A surface that mixes greasy side chains, polar backbone and charges of both signs is an awkward thing to grip, because a group that suits one patch may be unwelcome on the next. That was the problem a nanobody faced on an MmcB-related DNA repair protein from Alphaproteobacteria. Every structure here was generated by a model, and every outcome was predicted from those structures rather than measured.

The target sequence was: MEQSRNIVTEEVSRGVCRLLVNMGLAVLSEFKLGNGRRMDVMGLDPKGRFTGVEIKSGAADFKADGKWPEYLPYCDAFYFAVRADFPRELLPEGCGIIVADVWDGAILRPAPPSSHAASLNGSRRRAQTIAFARAAAMRLSDP

The starting nanobody was: EVQLVESGGGLVQAGGSLRLSCVASGITFRLHHMAWYRQPPGNERDWVATINKRYTGYADSVKGRFTVSRDNAKNTLYLQMNSLEPEDTATYYCWDIIRRIWGQGTLVTVSS

This is the structural model for those sequences.
């Protein structure tokens, strides 16, 4: 059960990253936010806008996670990413939906603009941009 | 250079149907992620439908009434709109999700 969930999450993550890179974003997986939580995939575009993606492996995974709204203050756009067989009606209307597998990702429902415009102010954006750059550099230089 | 041009808008009575077209130049639609949005008068643009290689998605307000499709031979994206309601009145735009390019828009007016 847990190994199957990890495999699904890995495969969906690969498709999400390919989608975001194709859209011109730099991506990091398992990016730590200022509130201590970890975003499954975080994308950064050339204008400094952040796209956060939380992967759900199945209905039980989603139902067990009531804390996903805590990601919203750190994103200009927020998506759940799922496989095609996920019961998508469970996902809240206030977020975007990505469908992905190991080969590809696709935006099924775009993130609503109002949820992210009010959340990421100038000082948090600057701090997060620095954190993103440091995380990327440290991963490249990891002995 | 990629350009998107919508057409097919017009005045229609409630309960009627329209088919919108979005013609793309400079690309082949078979490899692209596309969407329809609409902007009601005095409001922001709202998502309507998404189409990609394997999936389609619809806003709840249009499910069962609108169908997105494409014709690869004509590089054309379609939106079939049935059972139109006055609330569907808006300027309709196609959107290239990957390249982030909007079309010029086509106006749909649904009279009661």
């Amino acid at each position: 059960m847990e190994q199957s969930r990890n495999i699904v999450t890995e495969e969906v993550s690969r498709g999400v990253c390919r989608l975001l890179v194709n859209m011109g974003l730099a991506v990091l997986s398992e990016f730590k936010l200022g509130n201590g939580r970890r975003m499954d995939v975080m994308g950064l575009d050339p204008k400094g806008r952040f796209t956060g993606v939380e992967i759900k492996s199945g209905a039980a995974d989603f139902k067990a996670d009531g804390k996903w709204p805590e990601y919203l203050p750190y994103c200009d756009a927020f998506y759940f990413a799922v496989r095609a067989d996920f019961p998508r009606e469970l996902l809240p209307e206030g977020c975007g939906i990505i469908v992905a597998d190991v080969w590809d990702g696709a935006i099924l429902r775009p993130a609503p603009p109002s949820s992210h415009a009010a959340s990421l102010n100038g000082s948090r954006r600057r701090a997060q941009t620095i954190a993103f750059a440091r995380a990327a550099a440290m991963r490249l230089s990891d002995p | 250079e990629v350009q998107l041009v919508e057409s097919g808008g017009g005045l229609v009575q409630a309960g009627g149907s329209l088919r919108l077209s979005c013609v793309a130049s400079g690309i082949t639609f078979r490899l692209h992620h596309m969407a329809w949005y609409r902007q009601p008068p005095g409001n922001e643009r709202d998502w309507v439908a998404t189409i990609n290689k394997r999936y389609t998605g619809y806003a709840d307000s249009v499910k069962g009434r609108f169908t997105v499709s494409r014709d690869n031979a004509k590089n054309t994206l379609y939106l079939q709109m049935n059972s139109l309601e006055p609330e569907d009145t808006a300027t309709y735009y196609c959107w290239d999700i990957i390249r982030r390019i909007w079309g010029q828009g086509t106006l749909v007016t649904v009279s009661s």

Numbering ran sequentially along each chain, not by an antibody scheme. At the outset, the binder's His33, Thr50 and Asn52 lay along a target strand spanning Ala106 to Leu108, while framework residues Tyr37 and Trp47 rested on the target's Pro110. In CDR3, Ile98 and Arg100 reached a target helix at Asn22 and Met23. Each variant was compared with the parent, the best design up to that point.

The first variant, T50F/I97W, ranked far lower. The binder's Thr50 had hydrogen-bonded to the backbone of target Leu108, and Ile97 had grazed target Met23 and Ile107. With the aromatic rings in place, no reliable pose emerged. Lost bonding and crowding were both plausible causes.

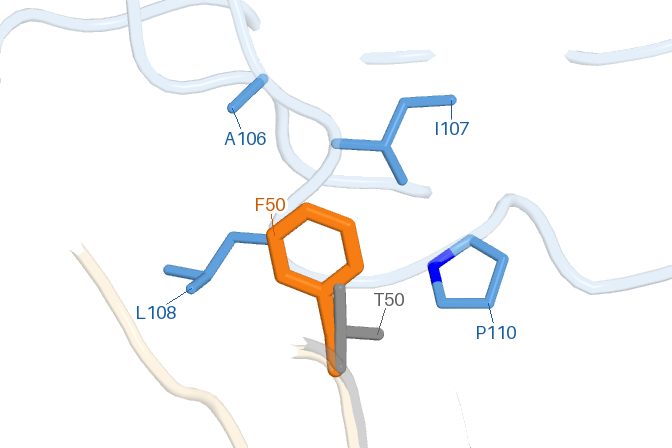
T50F laid onto the parent's pose near target Ile107, Leu108 and Pro110, with the old side chain gray, the new one orange and target residues blue. Throughout, dashed lines are the polar contacts of just the one model drawn; some don't hold up in repeat predictions, and the text doesn't count them.

N52M/G57F also ranked far lower. In CDR2, Asn52 had leaned on target Ala106 and Gly57 had just brushed target Leu108. The variant found no convincing placement, perhaps because it added too much hydrophobic bulk beside the strand.

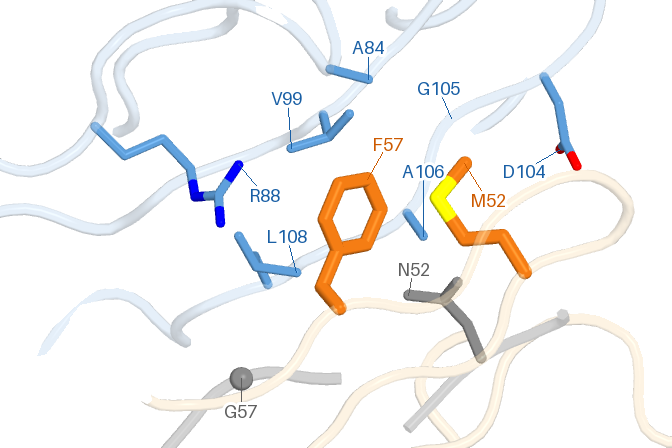
N52M/G57F near target Asp104, Ala106 and Leu108.

K53N ranked lower, and its pose was uncertain. The binder's Lys53 had made no lasting contact with the target, so the contacts did not explain this result.

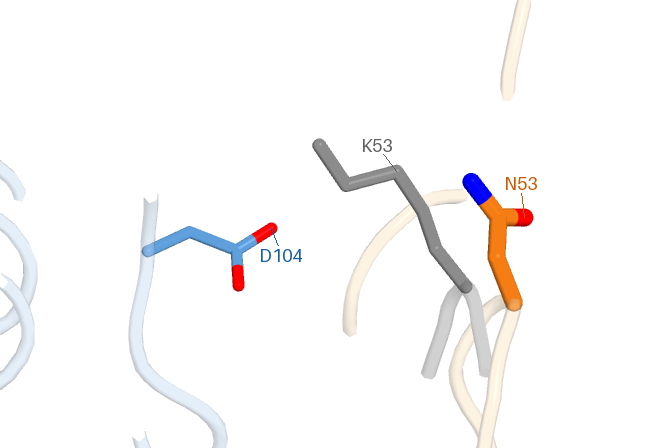
K53N near target Asp104.

With R100Y, the design ranked lower. The binder's Arg100 had formed a salt bridge with target Asp45 and a hydrogen bond to the Met23 backbone, despite lying near the positive Arg49. Tyrosine gave no dependable pose, suggesting that arginine's charge and reach outweighed that repulsion.

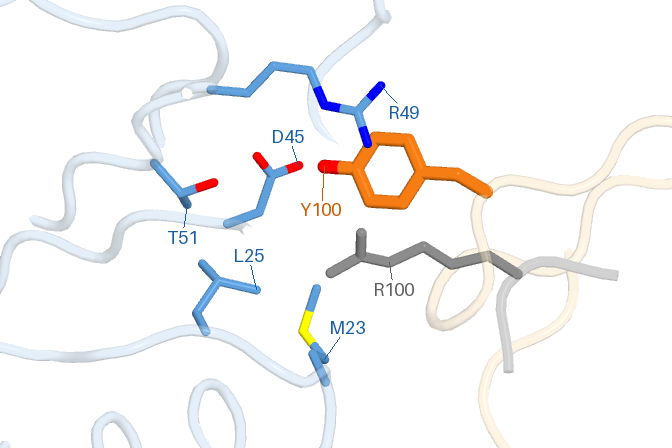
R100Y among target Met23, Asp45 and Arg49.

T50E/Y55F came out far lower. It put a carboxylate where Thr50 had met the target's Leu108 backbone, and took the hydroxyl from Tyr55, which had rested on target Ala84 and Val99. The complex could not be placed with confidence. Burying a charge was the likelier problem, though the replacements were not separated.

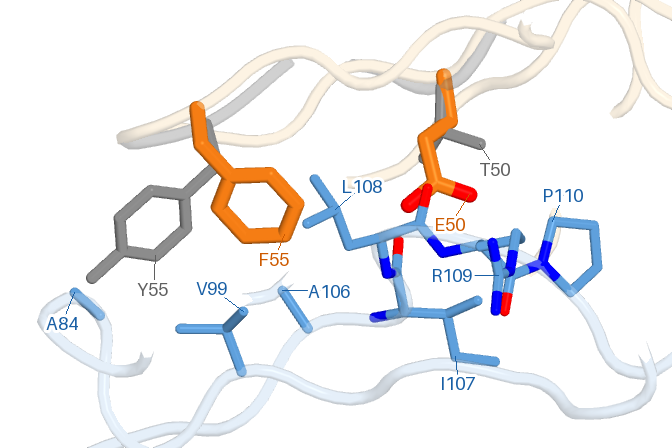
T50E/Y55F laid onto the parent's pose near target Ala84, Val99 and Leu108.

N52G/R100N ranked far below the parent. It removed the side chain that had touched target Ala106 and the charge that had paired with target Asp45. No trustworthy pose remained, and either loss could have contributed.

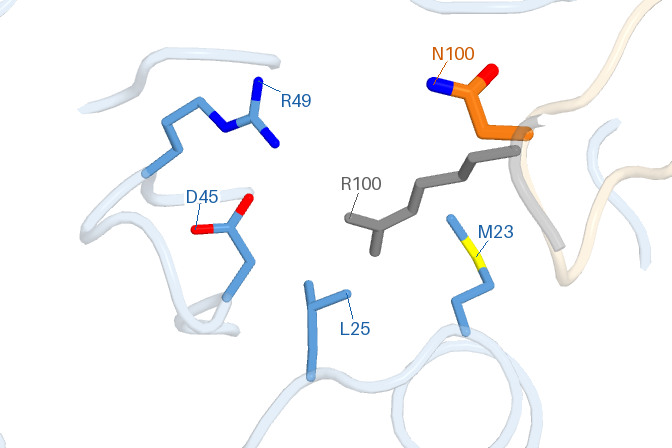
R100N near target Met23, Asp45 and Arg49.

I98A ranked higher and became the parent. The binder's Ile98 had pressed against target Asn22, whereas alanine sat on Met23, and the whole pose shifted. Binder His33 gained target Leu19, Tyr37 gained Pro113 and Thr50 gained Ile107, while contacts with target Ala106 and Ala84 were lost. The smaller side chain apparently let the nanobody settle into a better fit.

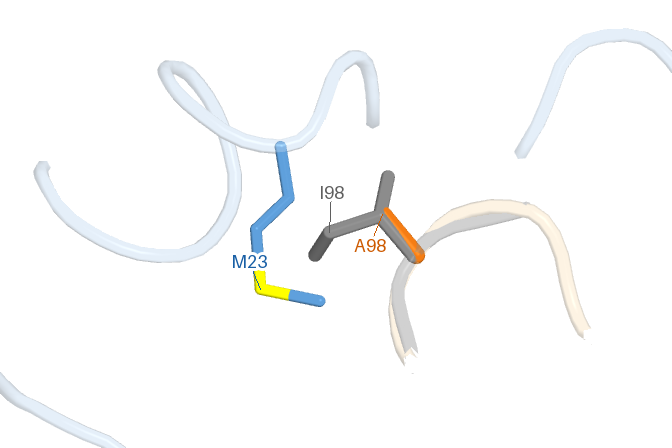
I98A beside target Met23, with the old binder laid onto the new pose.

G57H/R99W ranked lower. Histidine packed against target Leu108, which glycine had only skimmed, and tryptophan made as little contact with target Arg49 as arginine had. Meanwhile, the binder's Arg54 lost a salt bridge it had been making with target Asp104, possibly outweighing the extra packing.

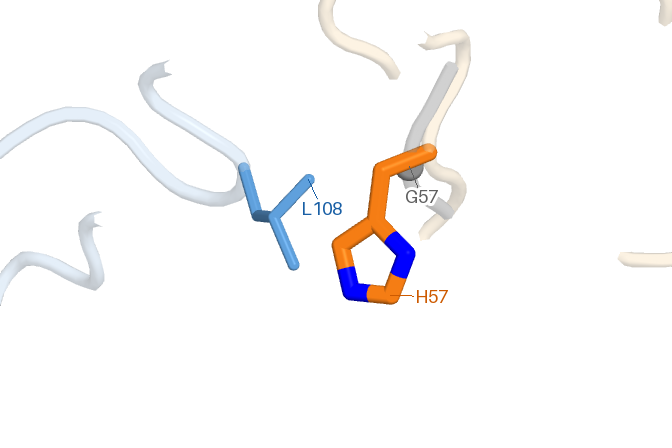
G57H beside target Leu108.

R54K/G57N ranked higher, and both replacements were carried forward. Lysine preserved the salt bridge to target Asp104. Asparagine both packed on target Leu108 and hydrogen-bonded to its backbone. A small amide is well suited to pairing with a strand's backbone, so this was the likelier source of the gain, although it was never tested alone.

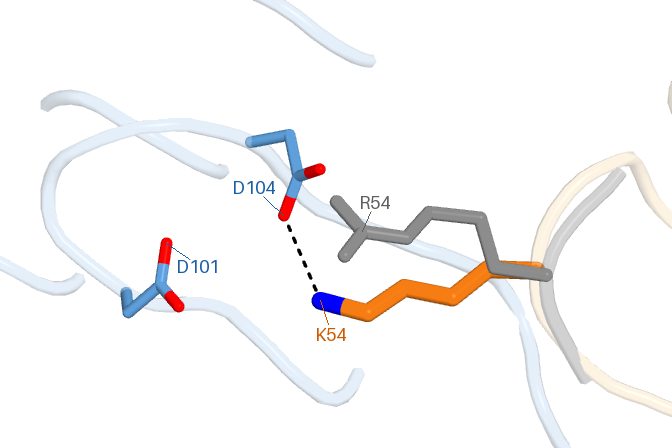
R54K near target Asp101 and Asp104.

Y55F left the ranking essentially unchanged, so the parent stayed. The binder's Tyr55 now lay on target Ala106 and Leu108, and phenylalanine kept both contacts while adding Ile107. In this setting, the hydroxyl seemed dispensable.

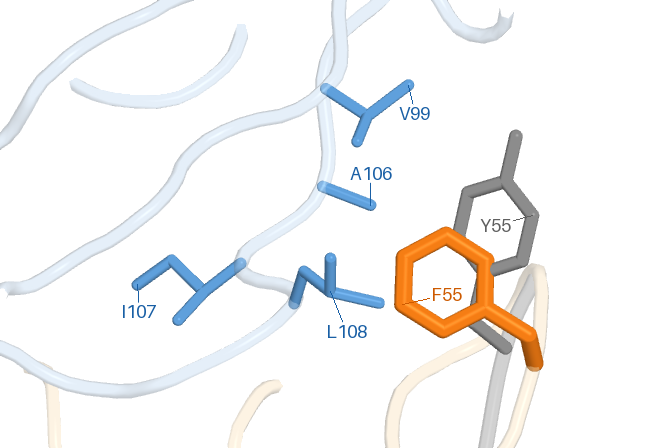
Y55F near target Ala106, Ile107 and Leu108.

T28N/H33Q ranked higher and took over as parent. Binder position 28 made no stable contact before or after. His33 had been resting on target Met23, whereas glutamine touched Leu19, Met23 and Ile107 and hydrogen-bonded to the Ile107 backbone. Linking the helix and strand in this way probably accounted for the rise.

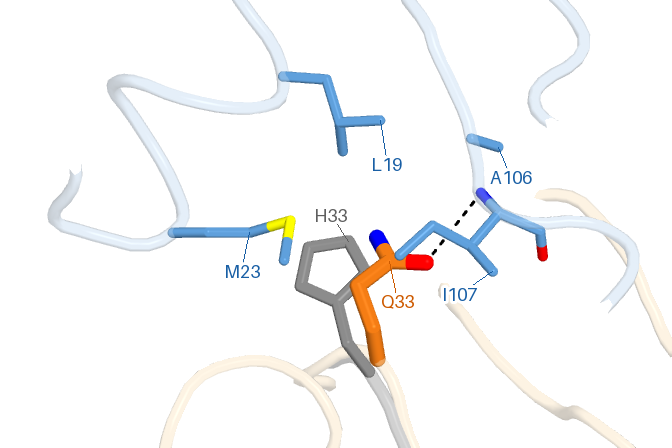
H33Q among target Leu19, Met23 and Ile107.

Q33L/Y55D ranked lower. Leucine kept target Met23 and Ile107 but gave up Leu19 and the backbone bond. Aspartate scarcely reached target Ala106, where tyrosine had covered Val99, Ala106 and Leu108. The binder's Asn52 picked up Ala106, but Thr50 lost its packing on target Leu108 and Asn57 its hydrogen bond there. The grip on the strand appeared to loosen, and either replacement could have been responsible.

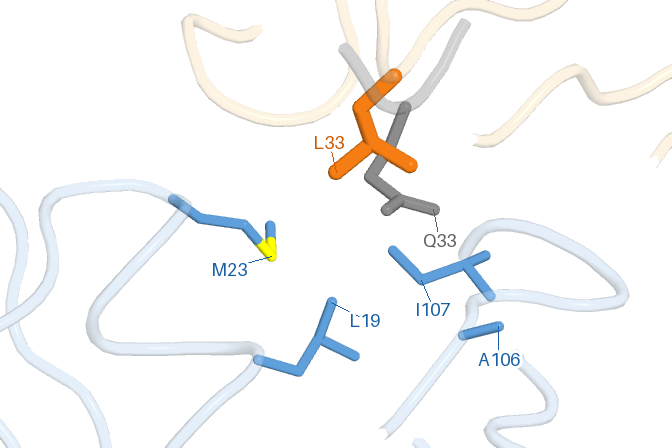
Q33L among target Leu19, Met23 and Ile107.

For T50K/N52P, the ranking was far lower. In the parent, Thr50 and Asn52 bonded to the backbone of target Leu108 and Ile107, respectively. Lysine brought a long, charged chain, proline could not donate a hydrogen bond, and no credible pose was found. Disrupted pairing with the strand was a reasonable explanation.

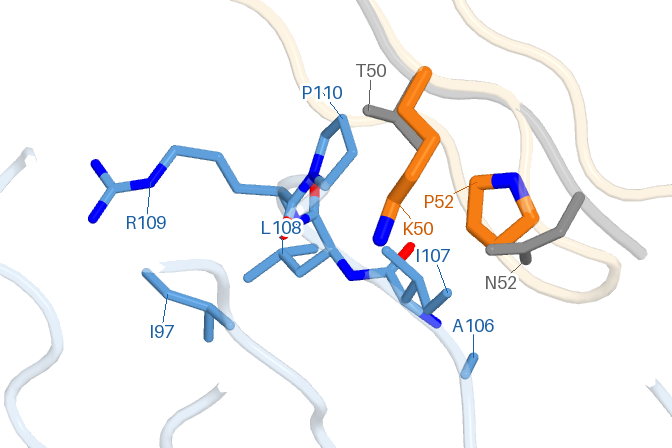
T50K/N52P laid onto the parent's pose near target Ala106, Ile107 and Leu108.

F29Y/Q33Y ranked higher and was adopted. Binder position 29 had no consistent target contact in either form. Tyr33 gave up glutamine's hold on target Ile107 but spread across Leu19, Asn22 and Met23 on the helix. The binder's Asn52 gained packing on target Ala106 and Ile107, and Arg100 gained a bond to the Asp76 backbone, while Thr50 and Tyr55 lost packing on Leu108 and Val99. Broader coverage of the helix seemed to repay those losses.

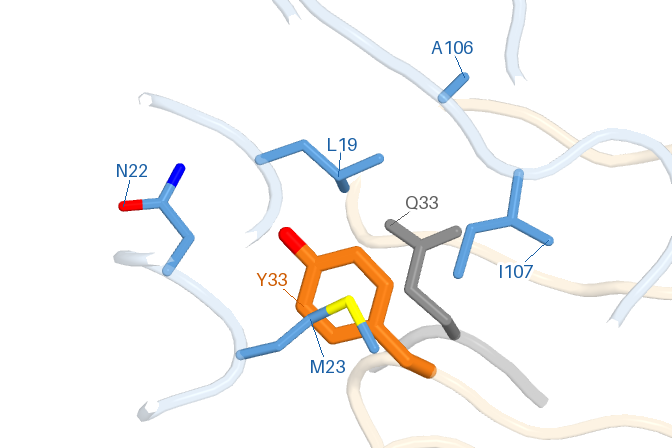
Q33Y near target Leu19, Asn22, Met23 and Ile107.

A35D/Y55G ranked far lower, without a well-defined pose. The binder's Ala35 had lightly touched target Pro110, and Tyr55 had been packing on Ala106 and hydrogen-bonding to Asp104. Placing a charge beside a nonpolar proline and deleting the ring could each have been costly.

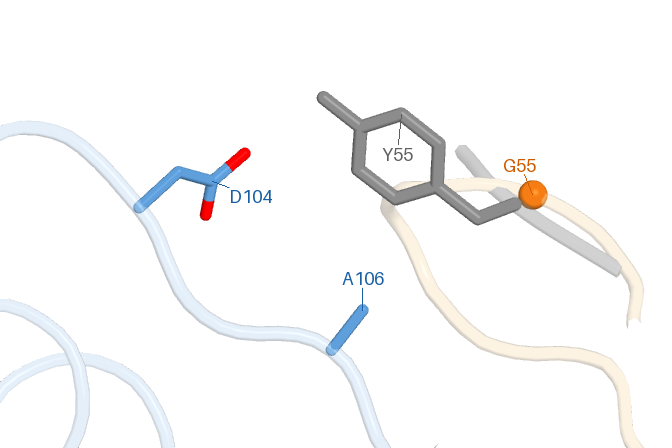
Y55G laid onto the parent's pose near target Asp104 and Ala106.

Y33H, on its own, ranked far lower. Histidine still touched target Leu19 and Met23 but no longer packed on Asn22. This isolated the value of tyrosine over the original histidine, and suggested that its longer ring system filled this stretch of helix better.

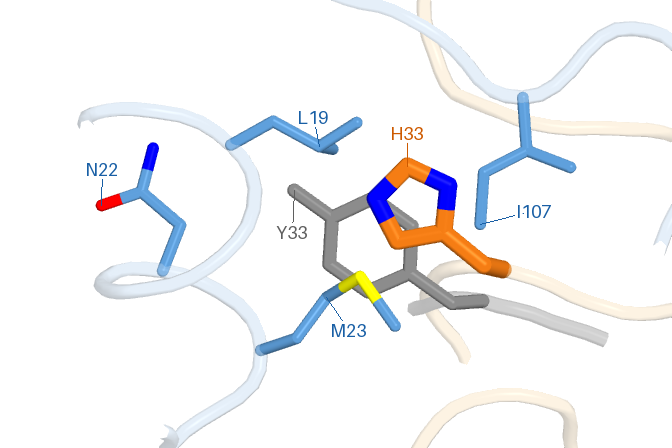
Y33H near target Leu19, Asn22 and Met23.

The best design overall therefore carried T28N/F29Y/H33Y/R54K/G57N/I98A. It ranked far higher than the starting nanobody, and its interface was predicted with confidence.

Its sequence was: EVQLVESGGGLVQAGGSLRLSCVASGINYRLHYMAWYRQPPGNERDWVATINKKYTNYADSVKGRFTVSRDNAKNTLYLQMNSLEPEDTATYYCWDIARRIWGQGTLVTVSS

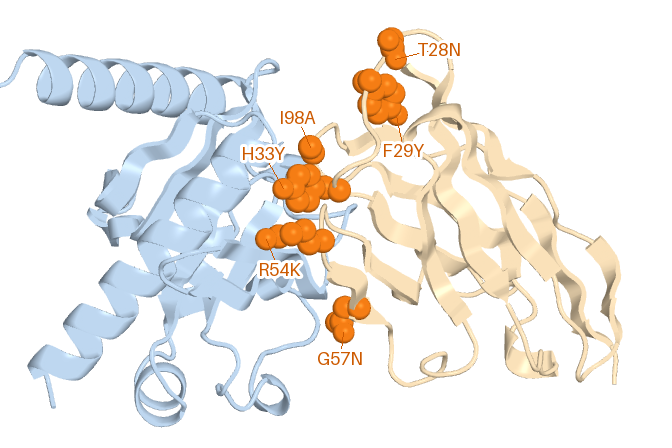
The final complex, with the target pale blue, the binder pale orange and side chains that differ from the start as orange spheres.

Against the target's helix, the predictions favored tyrosine at binder position 33, covering Leu19, Asn22 and Met23, and a small alanine at 98. Along the target's strand, they favored compact, neutral, polar side chains, with binder Thr50, Asn52 and Asn57 bonding to the backbone of Ile107 and Leu108, and an aromatic ring at 55 over Ala106. The binder's Tyr37, Trp47, Trp95 and Trp102 supplied packing around target Pro110 and Pro113, though none was varied. Arginine was preferred at binder position 100, where it finally bonded to the backbone of target Asp76 and Pro113.

The predictions argued against histidine at 33 and against giving up Arg100 or Lys53. More tentatively, since these replacements came in pairs, they disfavored bulk or charge at 50, a charge at 35, losing the amide at 52 and stripping the ring from 55.